Scientist: The target is a DUF488 domain-containing protein from Planctomycetota, possibly a single domain of it: MSVGIKTKSIYDEGTPGEGFRLLVMRRWPRGIRKTRIDEWDRDLSPSLGLLNDWIKKKIHFKEFKKRYVNEMRGSLQRQKIQLLAERAEKETIILLCHEEEDTYCHRKMLKELIDKCR

The starting binder is a nanobody: QVQLVETGGGLVQAGGSLRLSCAASGNILLISTMGWFRQAPGKQRELVAAITKYGMTDYADSVKGRFTISRDNTKGSVYLQMNSLKPEDTAVYYCAARLFLIPRGSYNYWGRGTQVTVSS

In silico complex, binder last:
């Protein structure tokens, strides 16, 4: 299974031919050239309000995950997730954000949502 | 399932200004990039200016400092303010849109075009 959805920190080194590089962040990451990214999408990242609540430690991960998944039920988000699921049948898509680890990052949740549509 | 309609073309003297407008309809929320291309008779179509959903712009060298692209995401409209026009800017100007996941530099929806003629 060489194709599908993969997750990675934008600060990890890229490999030529690794896949379609989709940045899912509200803001452009510091120090990253545009050539590192094939597409930048804010709609599949946490809303600003949700992100602020998480960063300021107003909510725990269980609530962050619940709210993020709910945000991804929007009409536009569902359409984009379906398109990504269809494309992932034919090529590797790399979901990128700034977090070093997947465990508590929306990119892992987004991968799970896309994989459920496959 | 996006349609693009250009307006604002016409005849103008060198040194003058025009403002082009493009209205998008249909599934406009999936549009990532909108842009303006132009094609003079016998020449290849070329990018003039592009703007992403998030406001990032790109301009052809030949128009930098003279042309300004702007975008209204709510209306699905893009605008090109063209100042200090030269006879070399004479062309048919086309509005174009690139949807989510279409490779950067590729546009999958196009308007019919509007003629801009700059007289000396």
């Amino acid at each position: 299974m060489s194709v599908g959805i993969k997750t990675k920190s934008i600060y990890d080194e890229g490999t030529p031919g690794e896949g379609f590089r989709l940045l899912v962040m509200r803001r452009w990451p510091r120090g990253i050239r545009k050539t590192r990214i094939d597409e930048w999408d804010r709609d599949l990242s946490p809303s600003l309000g949700l992100l602020n609540d998480w960063i300021k430690k107003k909510i725990h991960f269980k609530e962050f995950k619940k709210r993020y998944v709910n945000e991804m039920r929007g009409s536009l988000q569902r359409q984009k997730i379906q398109l990504l699921a269809e494309r992932a049948e034919k090529e590797t898509i790399i979901l990128l954000c700034h977090e070093e680890e997947d465990t508590y990052c929306h990119r892992k949740m987004l991968k799970e949502l896309i994989d459920k549509c496959r | 399932q996006v349609q693009l309609v250009e307006t604002g073309g016409g005849l103008v003297q060198a040194g003058g200004s025009l403002r082009l407008s493009c209205a998008a309809s249909g599934n406009i929320l999936l549009i990532s990039t909108m842009g303006w291309f132009r094609q003079a008779p016998g020449k290849q179509r070329e990018l003039v200016a592009a703007i992403t959903k998030y406001g990032m712009t790109d301009y052809a060298d030949s128009v930098k400092g003279r042309f300004t692209i702007s975008r209204d995401n709510t209306k699905g409209s893009v605008y090109l303010q063209m100042n200090s026009l030269k006879p070399e800017d004479t062309a048919v100007y086309y509005c174009a849109a690139r949807l989510f996941l279409i490779p950067r530099g590729s546009y999958n929806y196009w308007g019919r075009g509007t003629q801009v003629t700059v007289s000396s």

Numbering sequentially along each chain, without an antibody scheme, where does the binder sit?

Colleague: Across the target's E39–D41 strand, its flanking loops and the helix bearing K80, L83 and L84. All structures and outcomes here are computed predictions, with nothing measured.

Scientist: True or false: K53S with Y54R, in the binder's CDR2, would cost it binding.

Colleague: True, a large loss is predicted. K53 forms a salt bridge with target D43, while Y54 lies against W40, D41 and R42. The variant has no reliable pose, and the edits' effects can't be separated.

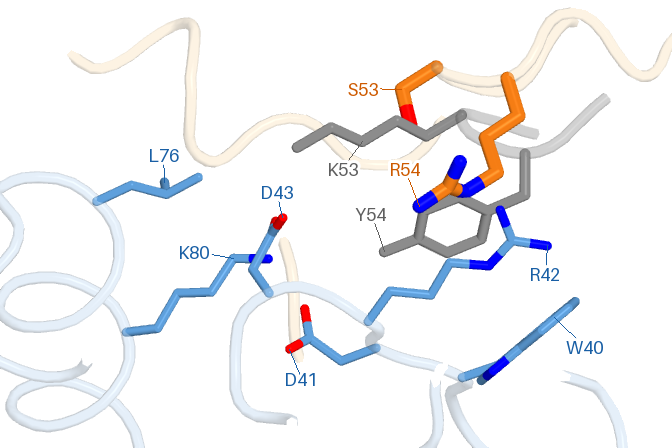
K53S and Y54R near target W40–D43, with old side chains gray, new ones orange and target residues blue. Throughout, dashed lines are the polar contacts of just the one model drawn; the text counts only contacts that most of the models share.

Scientist: Assume F100W were introduced in CDR3. Is binding predicted to drop?

Colleague: No, it's predicted to stay level. Phenylalanine sits among target L22, E39, D41, K80 and L84. Tryptophan trades L22 for L44 and L83 and hydrogen-bonds to D41, so a larger ring seems to fit.

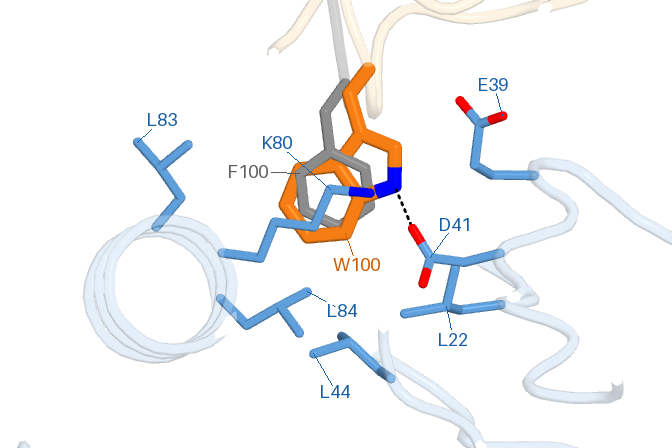
F100W among target L22, D41, L44, L83 and L84.

Scientist: Hypothetically, would L30Y in CDR1 make binding worse or better?

Colleague: Worse, in the prediction. Leucine rests on target L76 and K80, whereas tyrosine touches and hydrogen-bonds to Q79. That polar contact apparently can't replace the nonpolar packing.

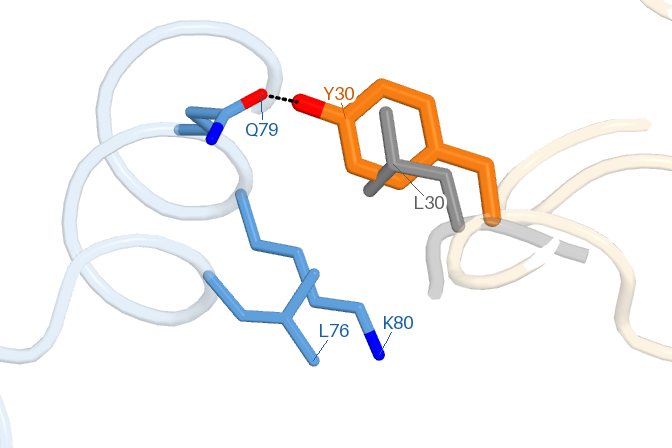
L30Y beside target L76, Q79 and K80.

Scientist: True or false: K53R alone would weaken binding.

Colleague: True, predicted binding falls sharply, with no dependable pose. Arginine keeps the charge, so lysine's slimmer tip may matter in reaching target D43 beside positively charged K80.

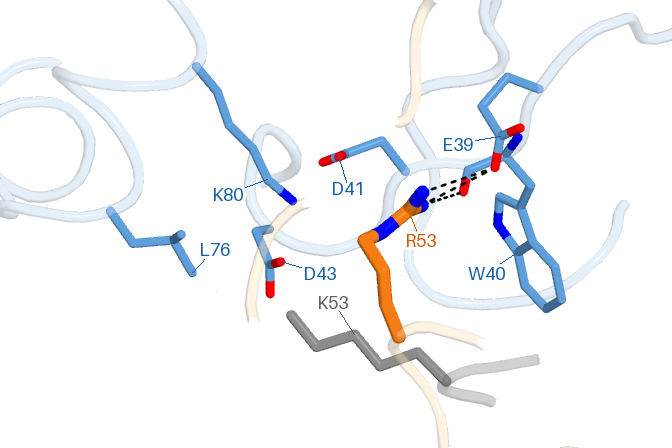
K53R near target D41, D43 and K80.

Scientist: Assume F100N. Is binding predicted to drop?

Colleague: Yes, steeply, and the model finds no convincing placement. Small, polar asparagine probably can't fill the space an aromatic ring occupies against the target's leucines.

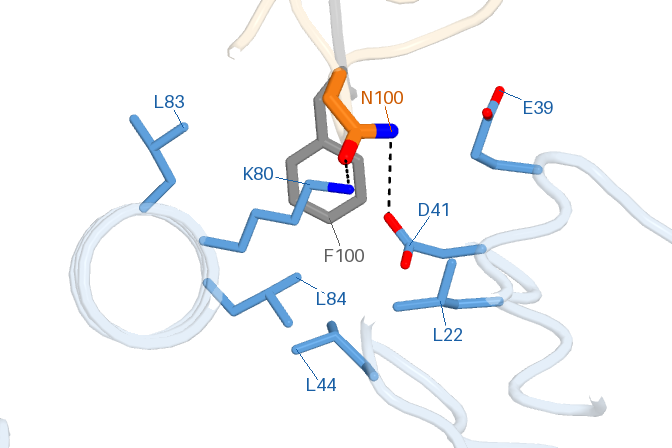
F100N among target L22, L44, L83 and L84.

Scientist: Would R98Y, in CDR3, make binding worse or better?

Colleague: Much worse, as modelled, leaving the pose uncertain. Neutral tyrosine can't reproduce arginine's salt bridge to target E39, which suggests that pairing anchors the loop.

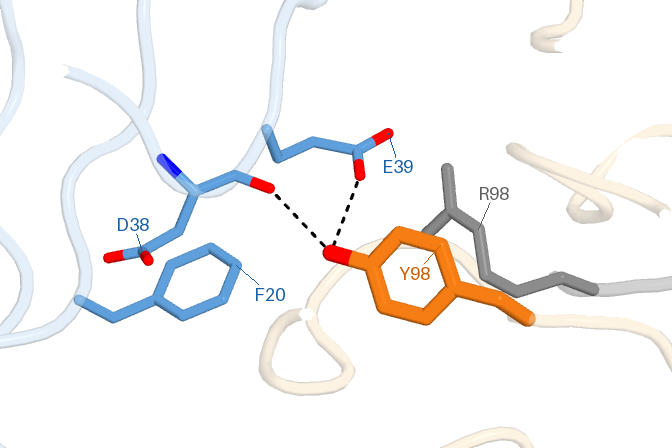
R98Y near target F20, D38 and E39.

Scientist: True or false: S32T in CDR1 would cost some binding.

Colleague: False; predicted binding is retained. Either residue only grazes target E39, and the extra methyl seems tolerated, although binder L101 loses its backbone hydrogen bond to E39.

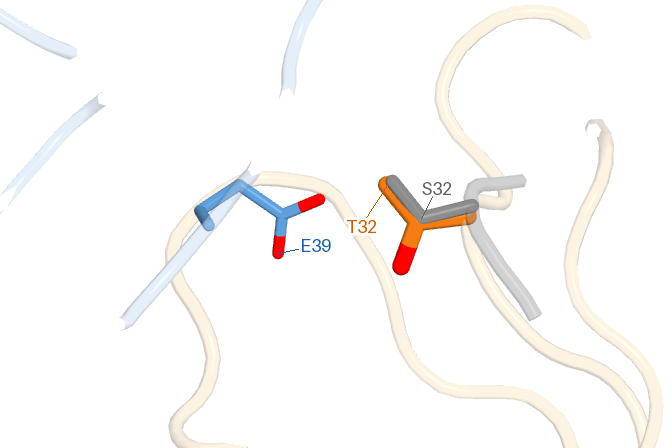
S32T beside target E39.

Scientist: Suppose Y54N were introduced. Is binding expected to drop?

Colleague: No, it's expected to hold. Tyrosine hydrogen-bonds to the backbone of target R42. Asparagine bonds to W40's backbone instead and still touches both residues, so a ring appears optional.

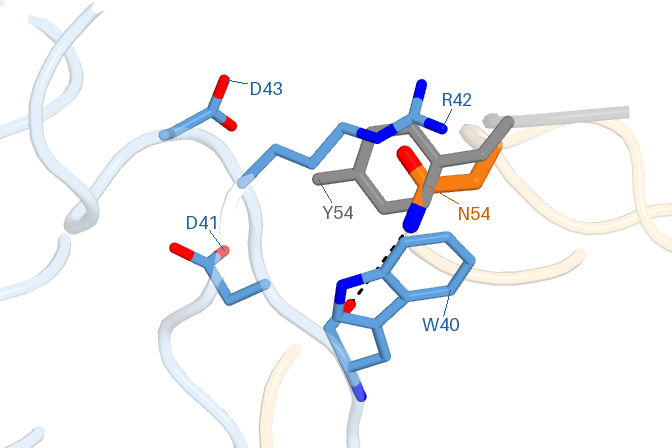
Y54N against target W40–D43.

Scientist: Hypothetically, is K53Y worse or better for binding?

Colleague: Worse, the model says. The salt bridge to target D43 goes, and tyrosine finds no lasting partner. Binder L101 also loses its backbone bond to E39. Again, lysine seems particularly suited to this spot.

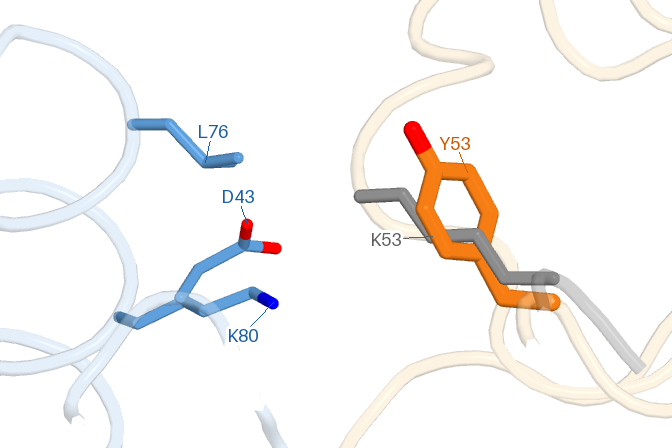
K53Y near target D43, L76 and K80.

Scientist: True or false: Y54F would sacrifice binding.

Colleague: False; computed binding is about the same. The ring still covers target W40, D41 and R42. Without the hydroxyl, the bond to R42's backbone goes, but it looks dispensable, perhaps offset by new contacts elsewhere.

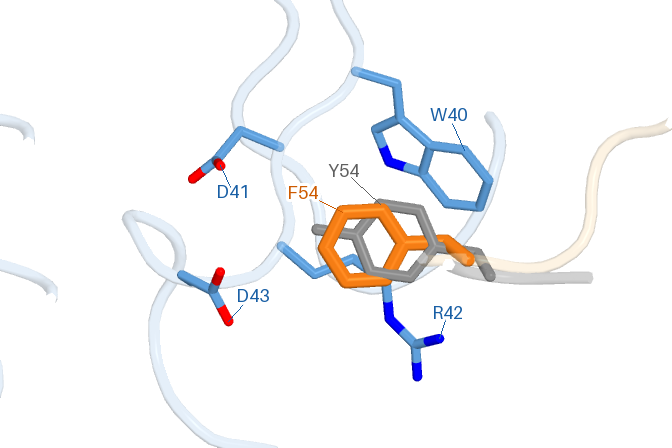
Y54F against target W40–D43.

Scientist: Assume Y54E. Is binding predicted to fall?

Colleague: No, it's predicted to stay level. Glutamate keeps contact with target W40 and R42, including the backbone hydrogen bond. That may compensate for placing a negative charge near D41.

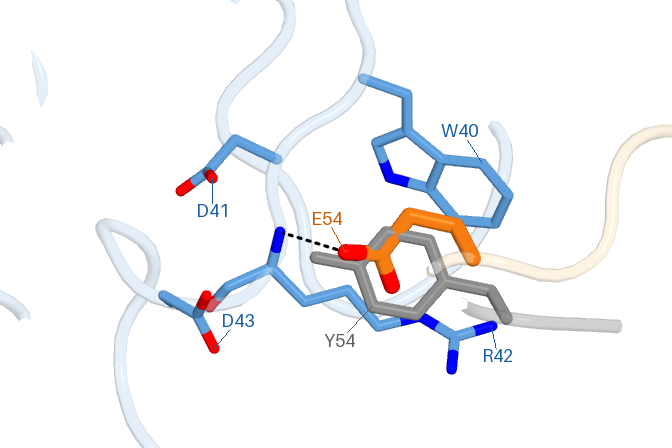
Y54E beside target W40, D41 and R42.

Scientist: Would M56I, in CDR2, make binding worse or better?

Colleague: Neither, by prediction. Methionine touches target K34 and W40, while the shorter, branched isoleucine keeps only W40, which apparently suffices.

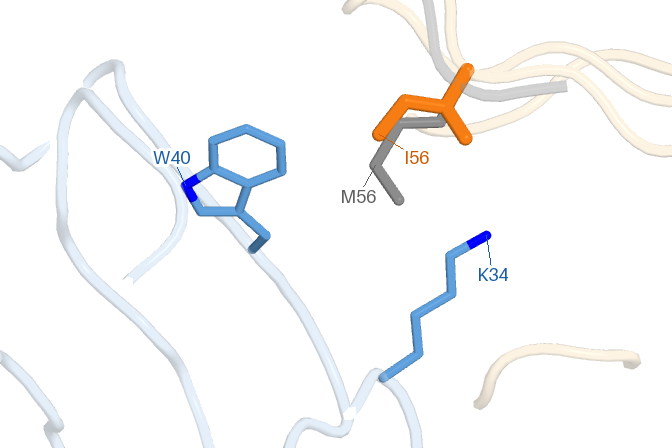
M56I near target K34 and W40.

Scientist: True or false: I102A in CDR3 would cost binding.

Colleague: False; it gains predicted binding and becomes the parent sequence. Isoleucine has no persistent target contact, and alanine merely brushes F20, E39 and R87. Elsewhere, binder M56 gains target W28, and binder T57 a backbone bond to K34. Those also appear with Y54F without benefit, so the contacts don't really explain the gain.

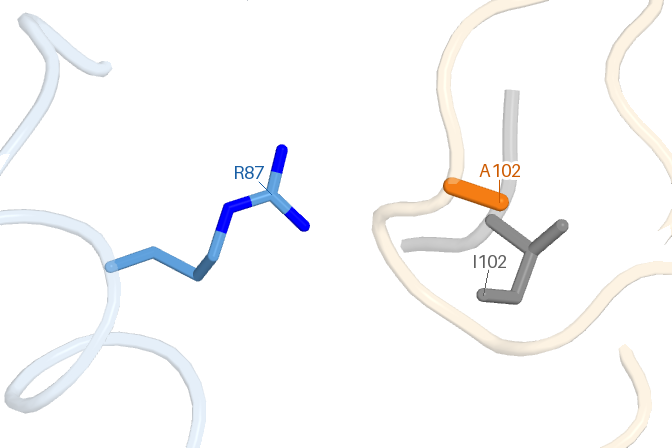
I102A near target R87.

Scientist: Assume F100Y and L101M were added together in CDR3. Is binding predicted to drop?

Colleague: No, it's predicted to rise, and both edits join the parent sequence. Tyrosine hydrogen-bonds to target D41 and touches L83, giving up L22 and L84. Methionine keeps leucine's contacts with F20, L83 and L84 and its backbone bonds to E39 and R87. It stops packing against R87 but reaches L22, E39 and I93. Its flexible chain may fill this hydrophobic patch better, though neither edit can be credited alone.

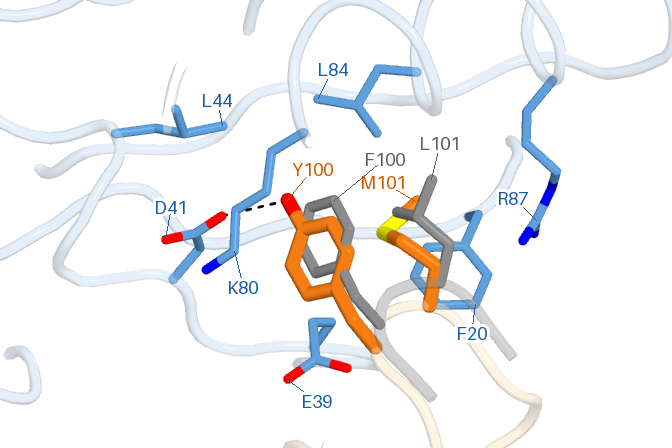
F100Y and L101M among target F20, E39, D41, L84 and R87.

Scientist: Hypothetically, would Y54N with the reversion Y100F be worse or better?

Colleague: Neither, in the model, so the parent sequence stays. Asparagine again swaps the backbone bond from target R42 to W40. Phenylalanine loses the D41 hydrogen bond but regains L22 and L84. That hints the hydroxyl at binder position 100 is optional, though the accompanying edit clouds the comparison.

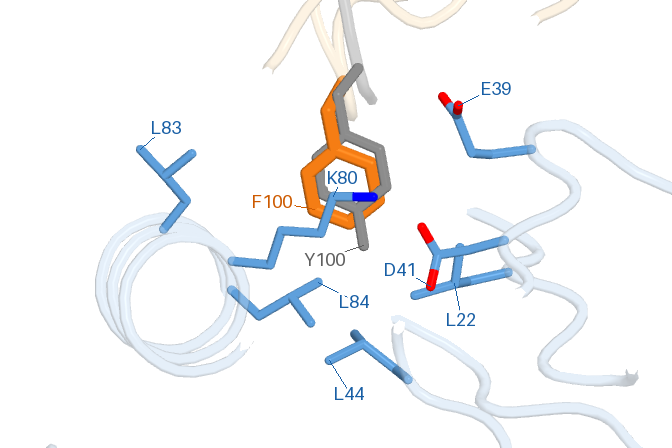
Y100F among target L22, D41, L83 and L84.

Scientist: True or false: Y54W would weaken binding.

Colleague: False; predicted binding improves, and this variant becomes the parent sequence. Tryptophan hydrogen-bonds to target W40's backbone rather than R42's, keeps touching both residues, and exchanges D41 for D43. Asparagine bonds to that backbone too without a gain, so the broad ring probably contributes.

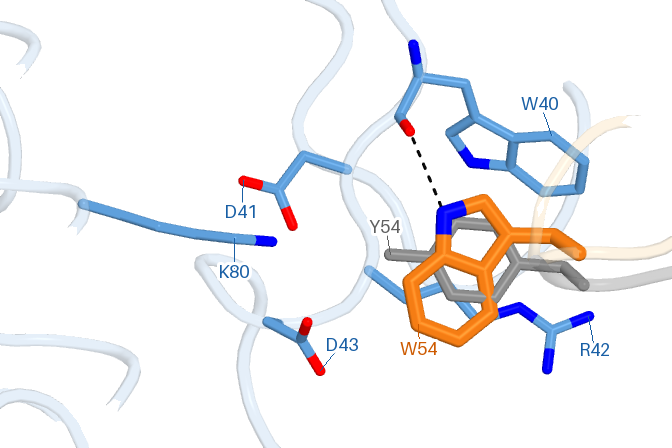
Y54W against target W40–D43, with K80 nearby.

Scientist: Assume T57Y in CDR2. Is binding predicted to drop?

Colleague: No, it's predicted to stay level, and T57 remains. Both residues hydrogen-bond to target K34 through their own backbone, which likely explains why the side chain matters little.

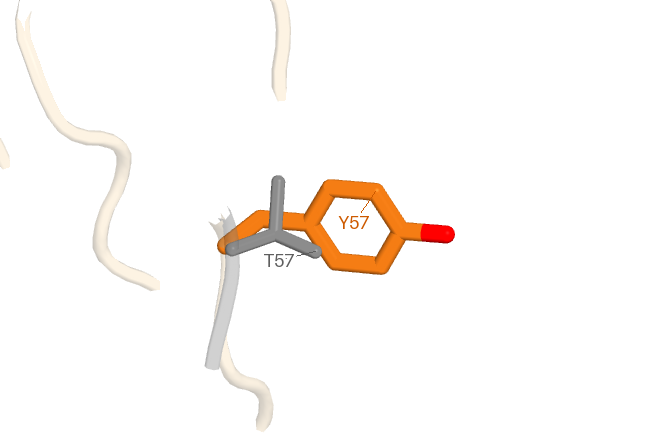
T57Y, with no target residue close enough to be drawn.

Scientist: Which design is best overall?

Colleague: The one carrying Y54W, F100Y, L101M and I102A. It is predicted to bind far better than the start, with a confidently modelled interface: QVQLVETGGGLVQAGGSLRLSCAASGNILLISTMGWFRQAPGKQRELVAAITKWGMTDYADSVKGRFTISRDNTKGSVYLQMNSLKPEDTAVYYCAARLYMAPRGSYNYWGRGTQVTVSS

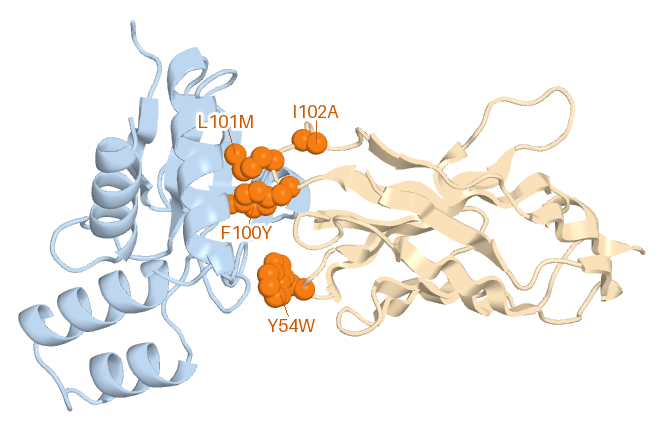
The final complex, with the target pale blue, the binder pale orange and side chains changed from the start as orange spheres.

Scientist: So what does this target want from a binder?

Colleague: The predictions favor two charged anchors, binder K53 paired with target D43 and binder R98 with E39. Between the target's strand and helix, they favor an aromatic ring at binder position 100 and a hydrophobic neighbor at 101, with Y100 and M101 the preferred pair. They also favor leucine at 30, a small residue at 102 and tryptophan at 54, although that position accepts varied chemistry. Binder positions 32, 56 and 57 tolerate the edits tried. The things to avoid are replacing either anchor, even lysine with arginine, putting a small polar residue at 100, and trading L30's packing for tyrosine's polar contact.